# Side-chain changes in a nanobody designed against YbeY

Target, the rRNA maturation RNase YbeY from the Parcubacteria group: MKVLVESLDARLDHLKPAVKKTAIKVAGFLKQKNVYLEVCLLPTRLMNKNVLSFPAPKGFPRPDIKGRWLGEIYLNPSYIKENGENLVFMLIHGFLHLLGYMHDKKSDRIKMQNKEKELLQFLRIKL

Starting nanobody: QVQLVESGGGLVQPGRSLRLSCAASGYGGNIHLWAWYRQAPGKQRELVASILMDDNIYYADSVKGRFTISRDNGKNTVYLQMNSLKPEDTAVYYCNVGAGGYWGQGTQVTVSS

Modelled complex:
């Protein structure tokens, strides 16, 4: 598993190691082997939301990537904190979206929420 | 390899316009976050404008109302339309894309009478 974590605001750089470590643990729990993930930390002036995720497009090879490209997660740690949300939870949420979890239908939402709970317990995170 | 190539810089008189372009290759799929930075001699690199998706647009106060960022997803290209240029806009302009941390080599903009 390879995770690249970047920040577009120097004040967020201190969060990179923890975000990277958490993403690696999440992938291991979800049995994702030989995968590549890109995460970007953004201030509110660049993204007025908590999280966005974009699955890797089919049919667009990345020859610079070894393994399966999962896609991209954009996180706004300041927005998350200011809204009383949890950064690790938002990372989990974005990660599950890259794997095709949805919450449009009630049954899909319950399935995703159950997986989120399992991952939070695994990571020992109380919300 | 992911490459970003800026173009459109040059020497212009105050009050004139320039249009910068930045094209990405080797990324695979659409770029979701584009940013323009600039660095004047002896100064730190500063964020000038960004666009996330089609609808979350940021401009630095120093350029608001004069500069316009736009993108063409079909060409994996971002643009910076720079109107009413001032001597203080003189800098090397760099494009950057989101999660990969990729930077171009920059294009020089010089505004001088």
């Amino acid at each position: 598993m390879k995770v690249l974590v970047e920040s577009l605001d120097a004040r967020l750089d201190h969060l990179k190691p923890a975000v990277k470590k958490t993403a690696i643990k999440v992938a291991g729990f979800l049995k994702q082997k030989n995968v590549y993930l890109e995460v970007c930390l953004l201030p509110t002036r660049l993204m007025n939301k908590n999280v966005l995720s974009f699955p890797a497009p089919k049919g667009f090879p990345r020859p610079d990537i070894k393994g399966r490209w999962l896609g991209e997660i954009y996180l706004n740690p300041s927005y998350i904190k200011e809204n009383g949300e949890n950064l690790v939870f938002m990372l989990i949420h974005g990660f599950l979206h890259l794997l095709g979890y949805m919450h449009d239908k009630k049954s899909d939402r319950i399935k995703m929420q159950n997986k989120e709970k399992e991952l939070l317990q695994f990571l020992r995170i109380k919300l | 390899q992911v490459q970003l190539v800026e173009s459109g810089g040059g020497l212009v008189q105050p009050g004139r316009s320039l249009r910068l372009s930045c094209a990405a290759s080797g990324y695979g799929g659409n770029i979701h976050l584009w940013a323009w930075y600039r660095q004047a001699p002896g100064k730190q690199r500063e964020l000038v404008a960004s666009i996330l998706m089609d609808d979350n647009i940021y401009y630095a106060d120093s350029v608001k109302g004069r500069f316009t960022i736009s993108r063409d997803n079909g060409k994996n290209t971002v643009y910076l339309q720079m109107n009413s240029l001032k001597p203080e806009d003189t800098a090397v302009y760099y494009c950057n894309v989101g999660a990969g941390g990729y930077w171009g080599q920059g294009t020089q903009v010089t505004v001088s009478s």

The site centred on target strands bearing hydrophobic F54 and Y74 and acidic E38 and E72, flanked by helical L46 and loop residues L8 and R62. Numbering is sequential along each chain, not by an antibody scheme. All structures and binding outcomes here were predicted by computer, not measured.

## Y27N/L33H

In CDR1, Y27 hydrogen-bonded to target E38, E72 and R62, while L33 packed against target L8, L42 and Y74. With Y27N/L33H, the binder was predicted to bind about as strongly, so the starting design stayed. The pose shifted: H33 hydrogen-bonded to target Y74, and new framework packing on target F60 perhaps offset the losses.

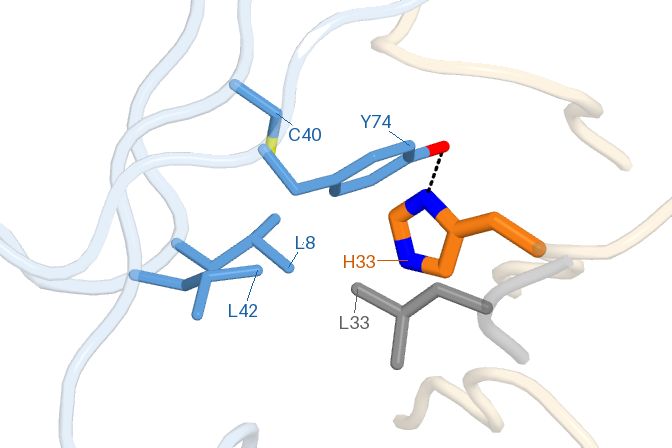
L33H near target L8, L42 and Y74, with the old side chain gray, the new orange and the target blue. In every panel, a dashed line is a polar contact in that particular model; the description keeps to bonds found in a majority of the models.

## G29Q/L33Y

G29 grazed target P57 and F60, and L33 occupied its hydrophobic patch. Predicted affinity declined. Y33 kept leucine's partners, Q29 found no steady one, and binder H32 left target Y74. Either change could have been responsible.

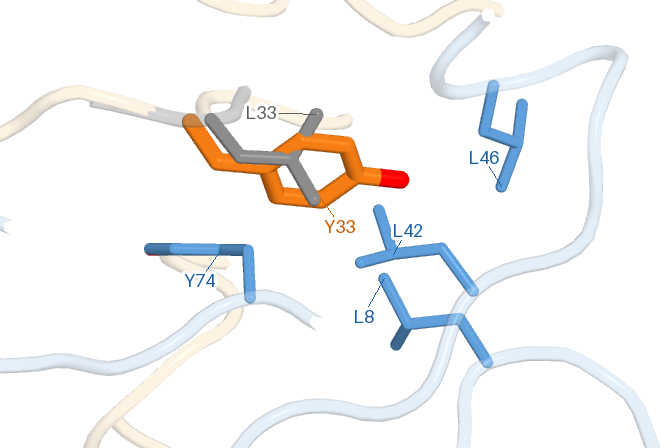
L33Y beside target L8, L42 and Y74.

## G101R

G101, in CDR3, only brushed target E6. The G101R variant showed better predicted binding and became the best design so far. Arginine packed on target L4, hydrogen-bonded to Y36 and formed a salt bridge with E38, gains that apparently outweighed its proximity to the target's positive R62.

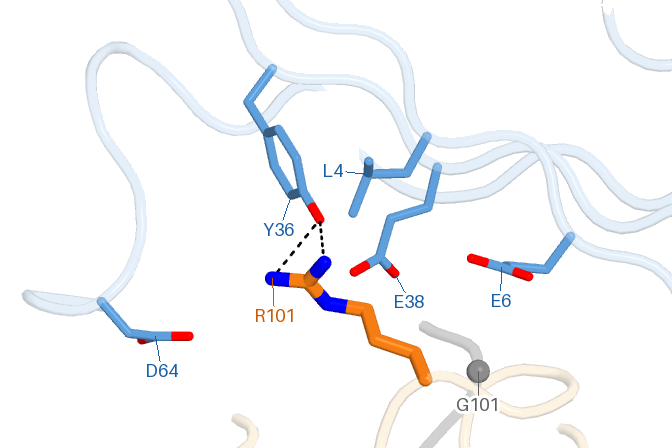
G101R among target L4, Y36 and E38.

## N56S/A99G

N56, in CDR2, hydrogen-bonded to the backbone of target N48; A99 packed on target E6, L8 and C40. With both changed, modelled affinity slipped. S56 had no steady partner, and G99, lacking alanine's methyl group, scarcely reached the target. Either loss might have mattered.

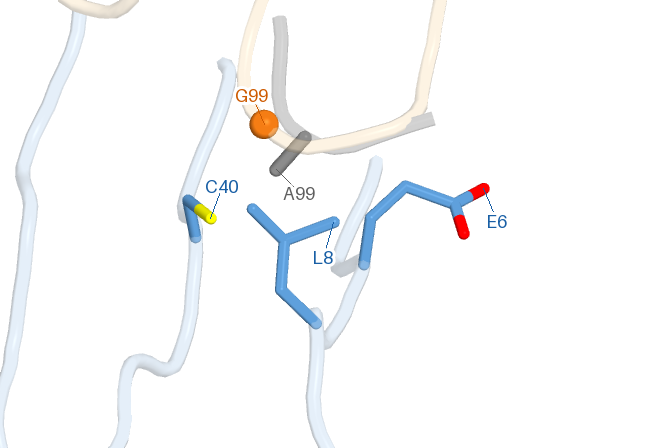
A99G beside target E6, L8 and C40.

## L33F/A99F

L33 and A99 both rested against target L8. Given two phenylalanines, the binder was expected to bind far less strongly. F33 lost target L42, while F99 exchanged target L8 for Y74. Two rings may have crowded this shared surface.

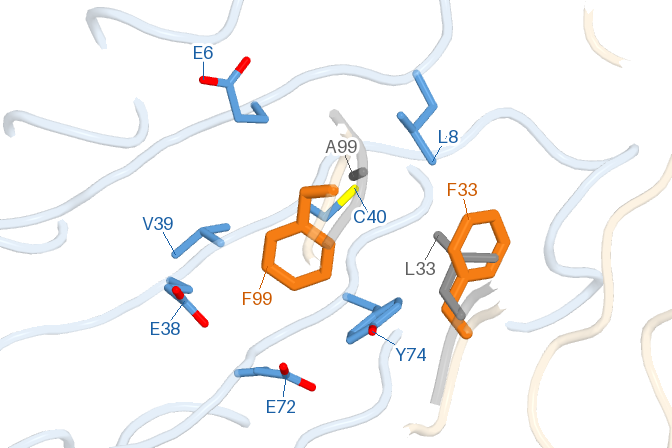
L33F/A99F near target L8, C40 and Y74.

## L52R/N56S/R101G

Binder L52 packed on target M47 and L52, N56 bonded to target N48, and R101 paired with target E38. Predicted affinity fell steeply, and no reliable pose emerged. Plausibly, placing a charge on a hydrophobic patch compounded the loss of the salt bridge.

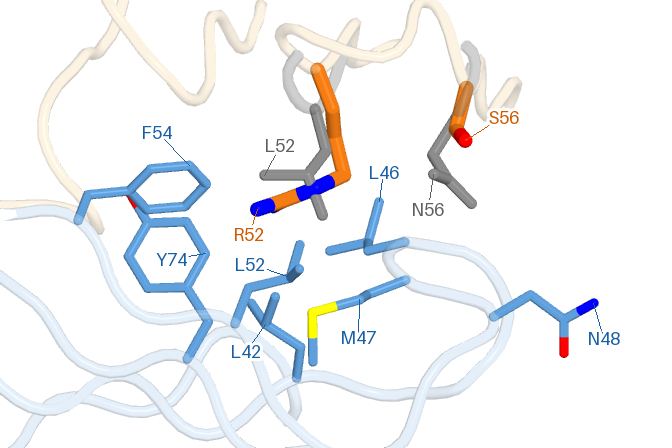
L52R/N56S near target M47, N48 and L52.

## G26R/S50Y

G26 lightly touched target R62, as S50 did target L46. This variant showed much poorer predicted binding, with no dependable pose. Either site may have lacked room for a large side chain.

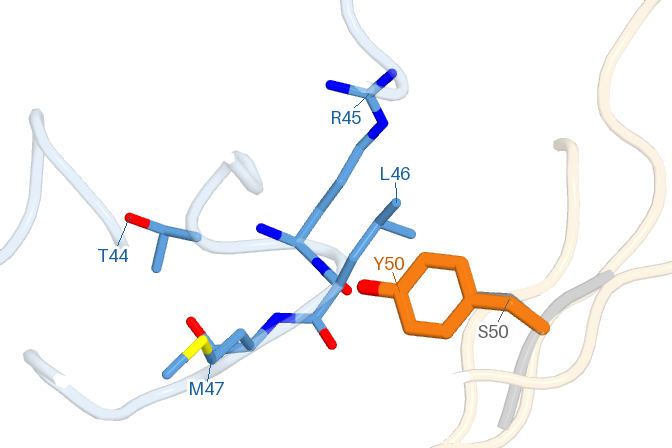
S50Y, laid onto the earlier design's pose, near target R45 and L46.

## R101E

R101 contacted target L4, Y36 and E38. When its charge was reversed, computed affinity dropped sharply and the pose became uncertain. Repulsion from target E38 was the likely cause, consistent with arginine's advantage over glycine.

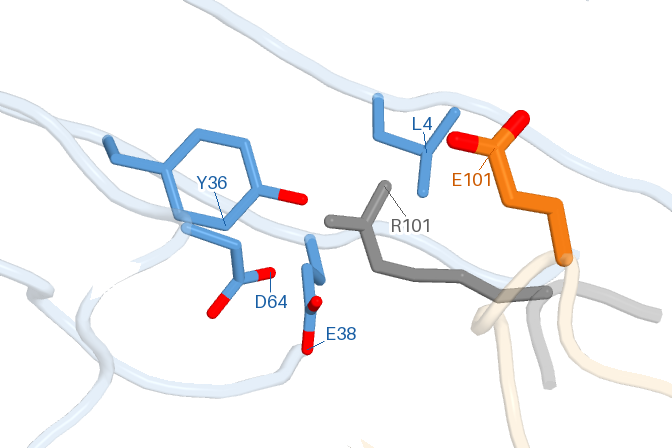
R101E near target L4, Y36 and E38.

## L33F/M53A/G100L

L33 lay against target L8, L42 and Y74, M53 packed on target F54, and G100 skimmed target L8. The changed binder was predicted to bind more strongly and became the best design so far. F33 and L100 both packed on target L8, while A53 hardly reached F54. Extra hydrophobic burial may have helped, though no change was isolated. F33's presence here suggested that A99F had been the difficulty earlier.

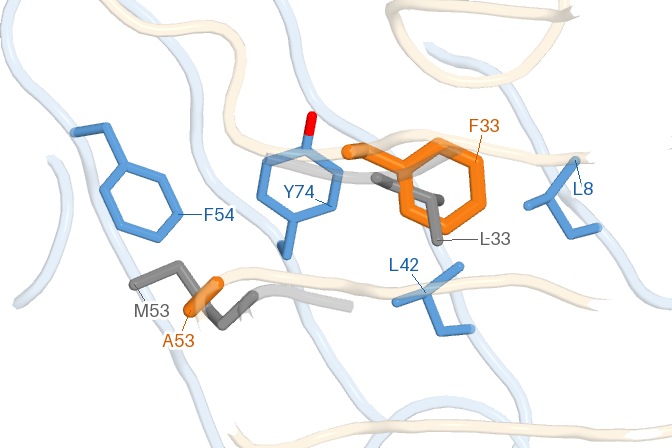
L33F/M53A beside target L8, F54 and Y74.

## H32N

H32 packed on target F54. Predicted affinity barely departed from the best design so far, and histidine stayed. N32 kept that packing and hydrogen-bonded to target E72, suggesting that a compact polar residue could replace the ring.

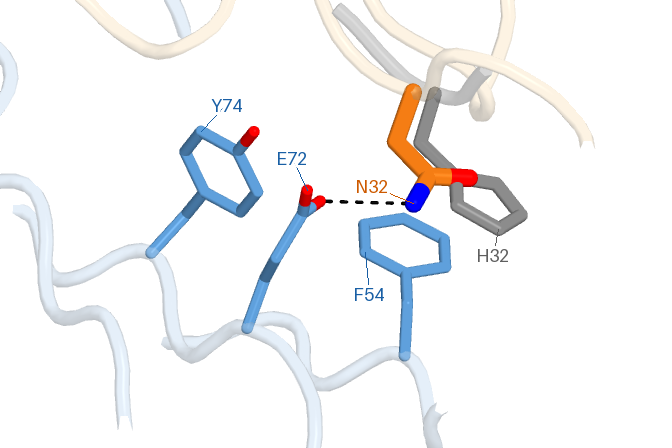
H32N beside target F54 and E72.

## I57S

I57, in CDR2, made glancing contact with target R45. The I57S variant showed essentially unchanged predicted binding and was not kept. Serine made no steady contact, so this peripheral side chain probably contributed little.

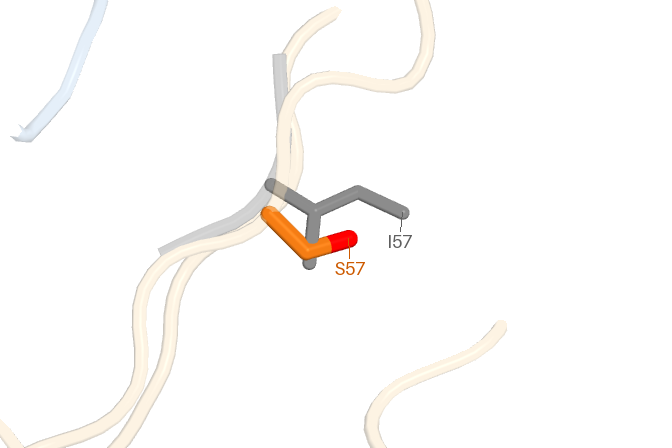
I57S, with no target residue close enough to draw.

## L52Y

Binder L52 nestled against target M47, L52 and Y74. With tyrosine there, modelled affinity plunged and no convincing pose remained. The longer, rigid side chain probably could not fit where leucine did.

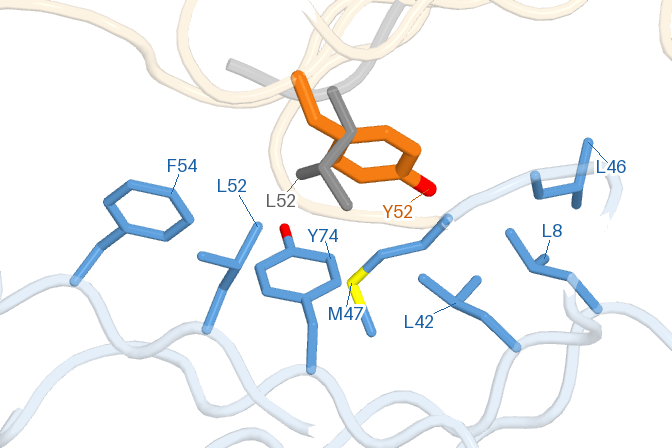
L52Y among target M47, L52 and Y74.

## F33L/A53M/Y102D

F33 packed on target L8 and Y74, A53 grazed target F54, and Y102 hydrogen-bonded to target R62 and D64. Changed at all three, the binder was expected to bind less strongly. L33 kept the same partners and M53 packed on target F54, but D102 made no steady contact. Losing tyrosine's reach may have hurt, although the two reversions could also have contributed.

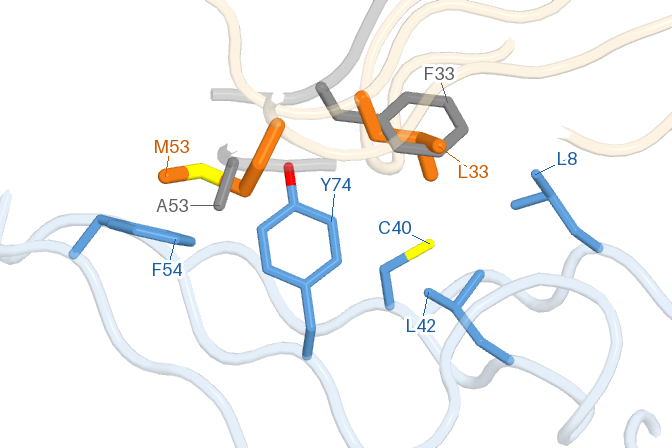
F33L/A53M near target L8, F54 and Y74.

## S50A/L52A

S50 brushed target L46, while binder L52 filled the patch beside target M47. Predicted affinity declined severely, without a trustworthy pose. Alanine may have left that patch underfilled, though S50A was not tested alone.

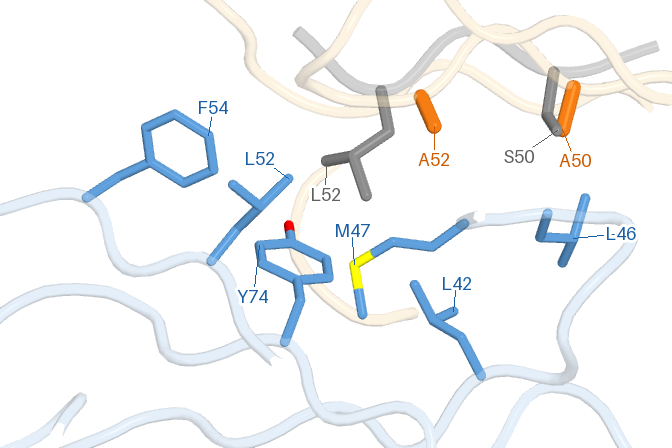
S50A/L52A near target L46, M47 and L52.

## I31P/N56S

I31, in CDR1, had no steady partner; N56 touched target M47 and the backbone of N48. This variant showed better predicted binding and became the best design so far. P31 also lacked steady contacts and S56 only grazed target L46, so neither directly explained the gain. However, binder G26 and Y27 gained backbone hydrogen bonds to target R62, and H32 bonded to target E72. Proline may have steadied CDR1, but its effect was not isolated.

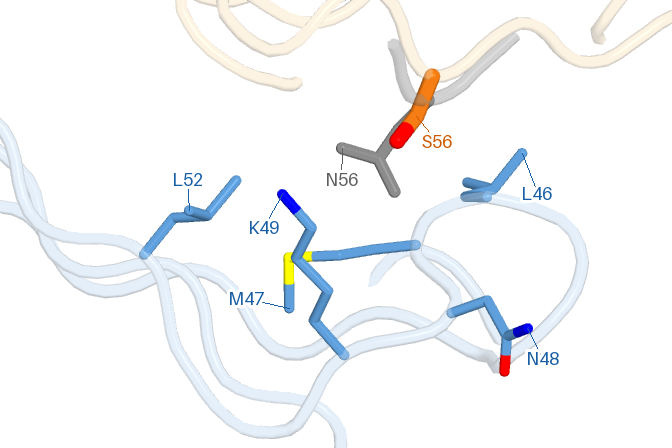
N56S near target L46, M47 and N48.

## G26D/G29A

G26 hydrogen-bonded through its backbone to target R62, and G29 skimmed target P57 and F60. With both glycines replaced, computed affinity fell heavily. Neither new residue held a steady contact, and binder Y27 lost target R62 and W69. The loop may have needed backbone angles that favor glycine.

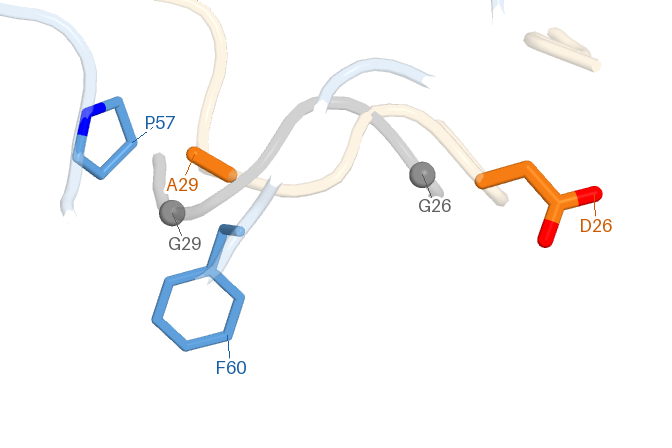
G26D/G29A, with target P57 and F60.

## G26E/H32R

G26 bonded to target R62, while H32 packed on target F54 and bonded to E72. The changed binder was predicted to bind far less strongly. E26 scarcely touched target R62, and R32 met target F54 and E72 without the hydrogen bond. Nearby opposite charges apparently did not ensure good pairing.

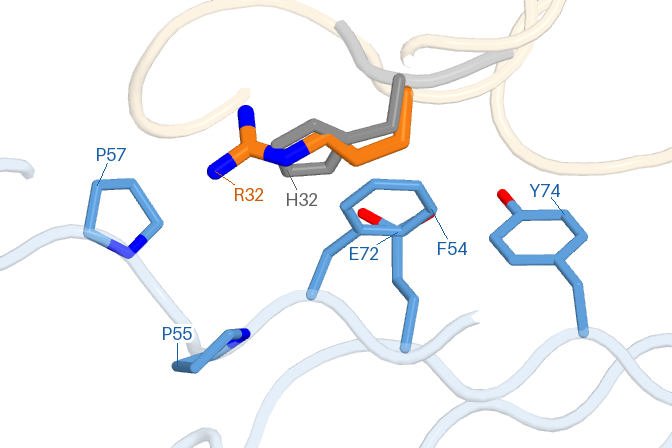
H32R near target F54 and E72.

## H32M/S50L

H32 contacted target F54 and E72, and S50 had lain at the edge of target L46. Predicted affinity declined greatly. The binder adopted a different pose, with M32 against target L4, E6 and E38 and their neighbours, and L50 grazing target R62 and D64. Either lost polarity or added bulk might have disfavored the original arrangement.

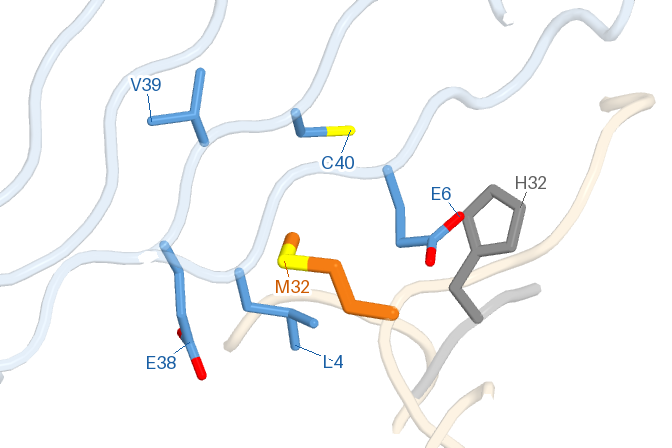
H32M near target L4, E6 and E38, with the old binder laid onto the new pose.

## The final design

The best design overall carried I31P/L33F/M53A/N56S/G100L/G101R. It had a confidently modelled interface and was predicted to bind far better than the start.

Final sequence: QVQLVESGGGLVQPGRSLRLSCAASGYGGNPHFWAWYRQAPGKQRELVASILADDSIYYADSVKGRFTISRDNGKNTVYLQMNSLKPEDTAVYYCNVGALRYWGQGTQVTVSS

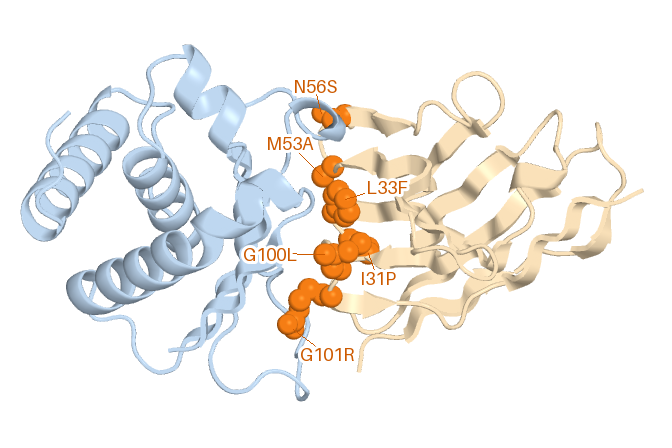
The final complex, with the target pale blue, the binder pale orange and side chains differing from the start as orange spheres.

## What the target favors

Single changes gave the clearest lessons. The predictions favored arginine at binder position 101, opposite target E38, and leucine at binder 52, against target M47 and Y74. They disfavored an acid at 101 and tyrosine at 52. Binder 32 accepted histidine or asparagine beside target F54 and E72, and 57 tolerated serine.

Combined changes gave less certain guidance. The predictions favored hydrophobic F33 and L100 around target L8, a small alanine at binder 99, Y102 toward target R62, and P31 together with S56. Binder Y27 bridged target R62, W69 and E72, although a shifted pose managed without it. Unchanged L47 and Y58 covered target L46, and binder D54 paired with target K49.

Every design replacing binder G26, G29, S50 or L52 lost predicted affinity. Although most of these changes had companions, the cautious course is to keep those residues and, in particular, to avoid added bulk or charge there.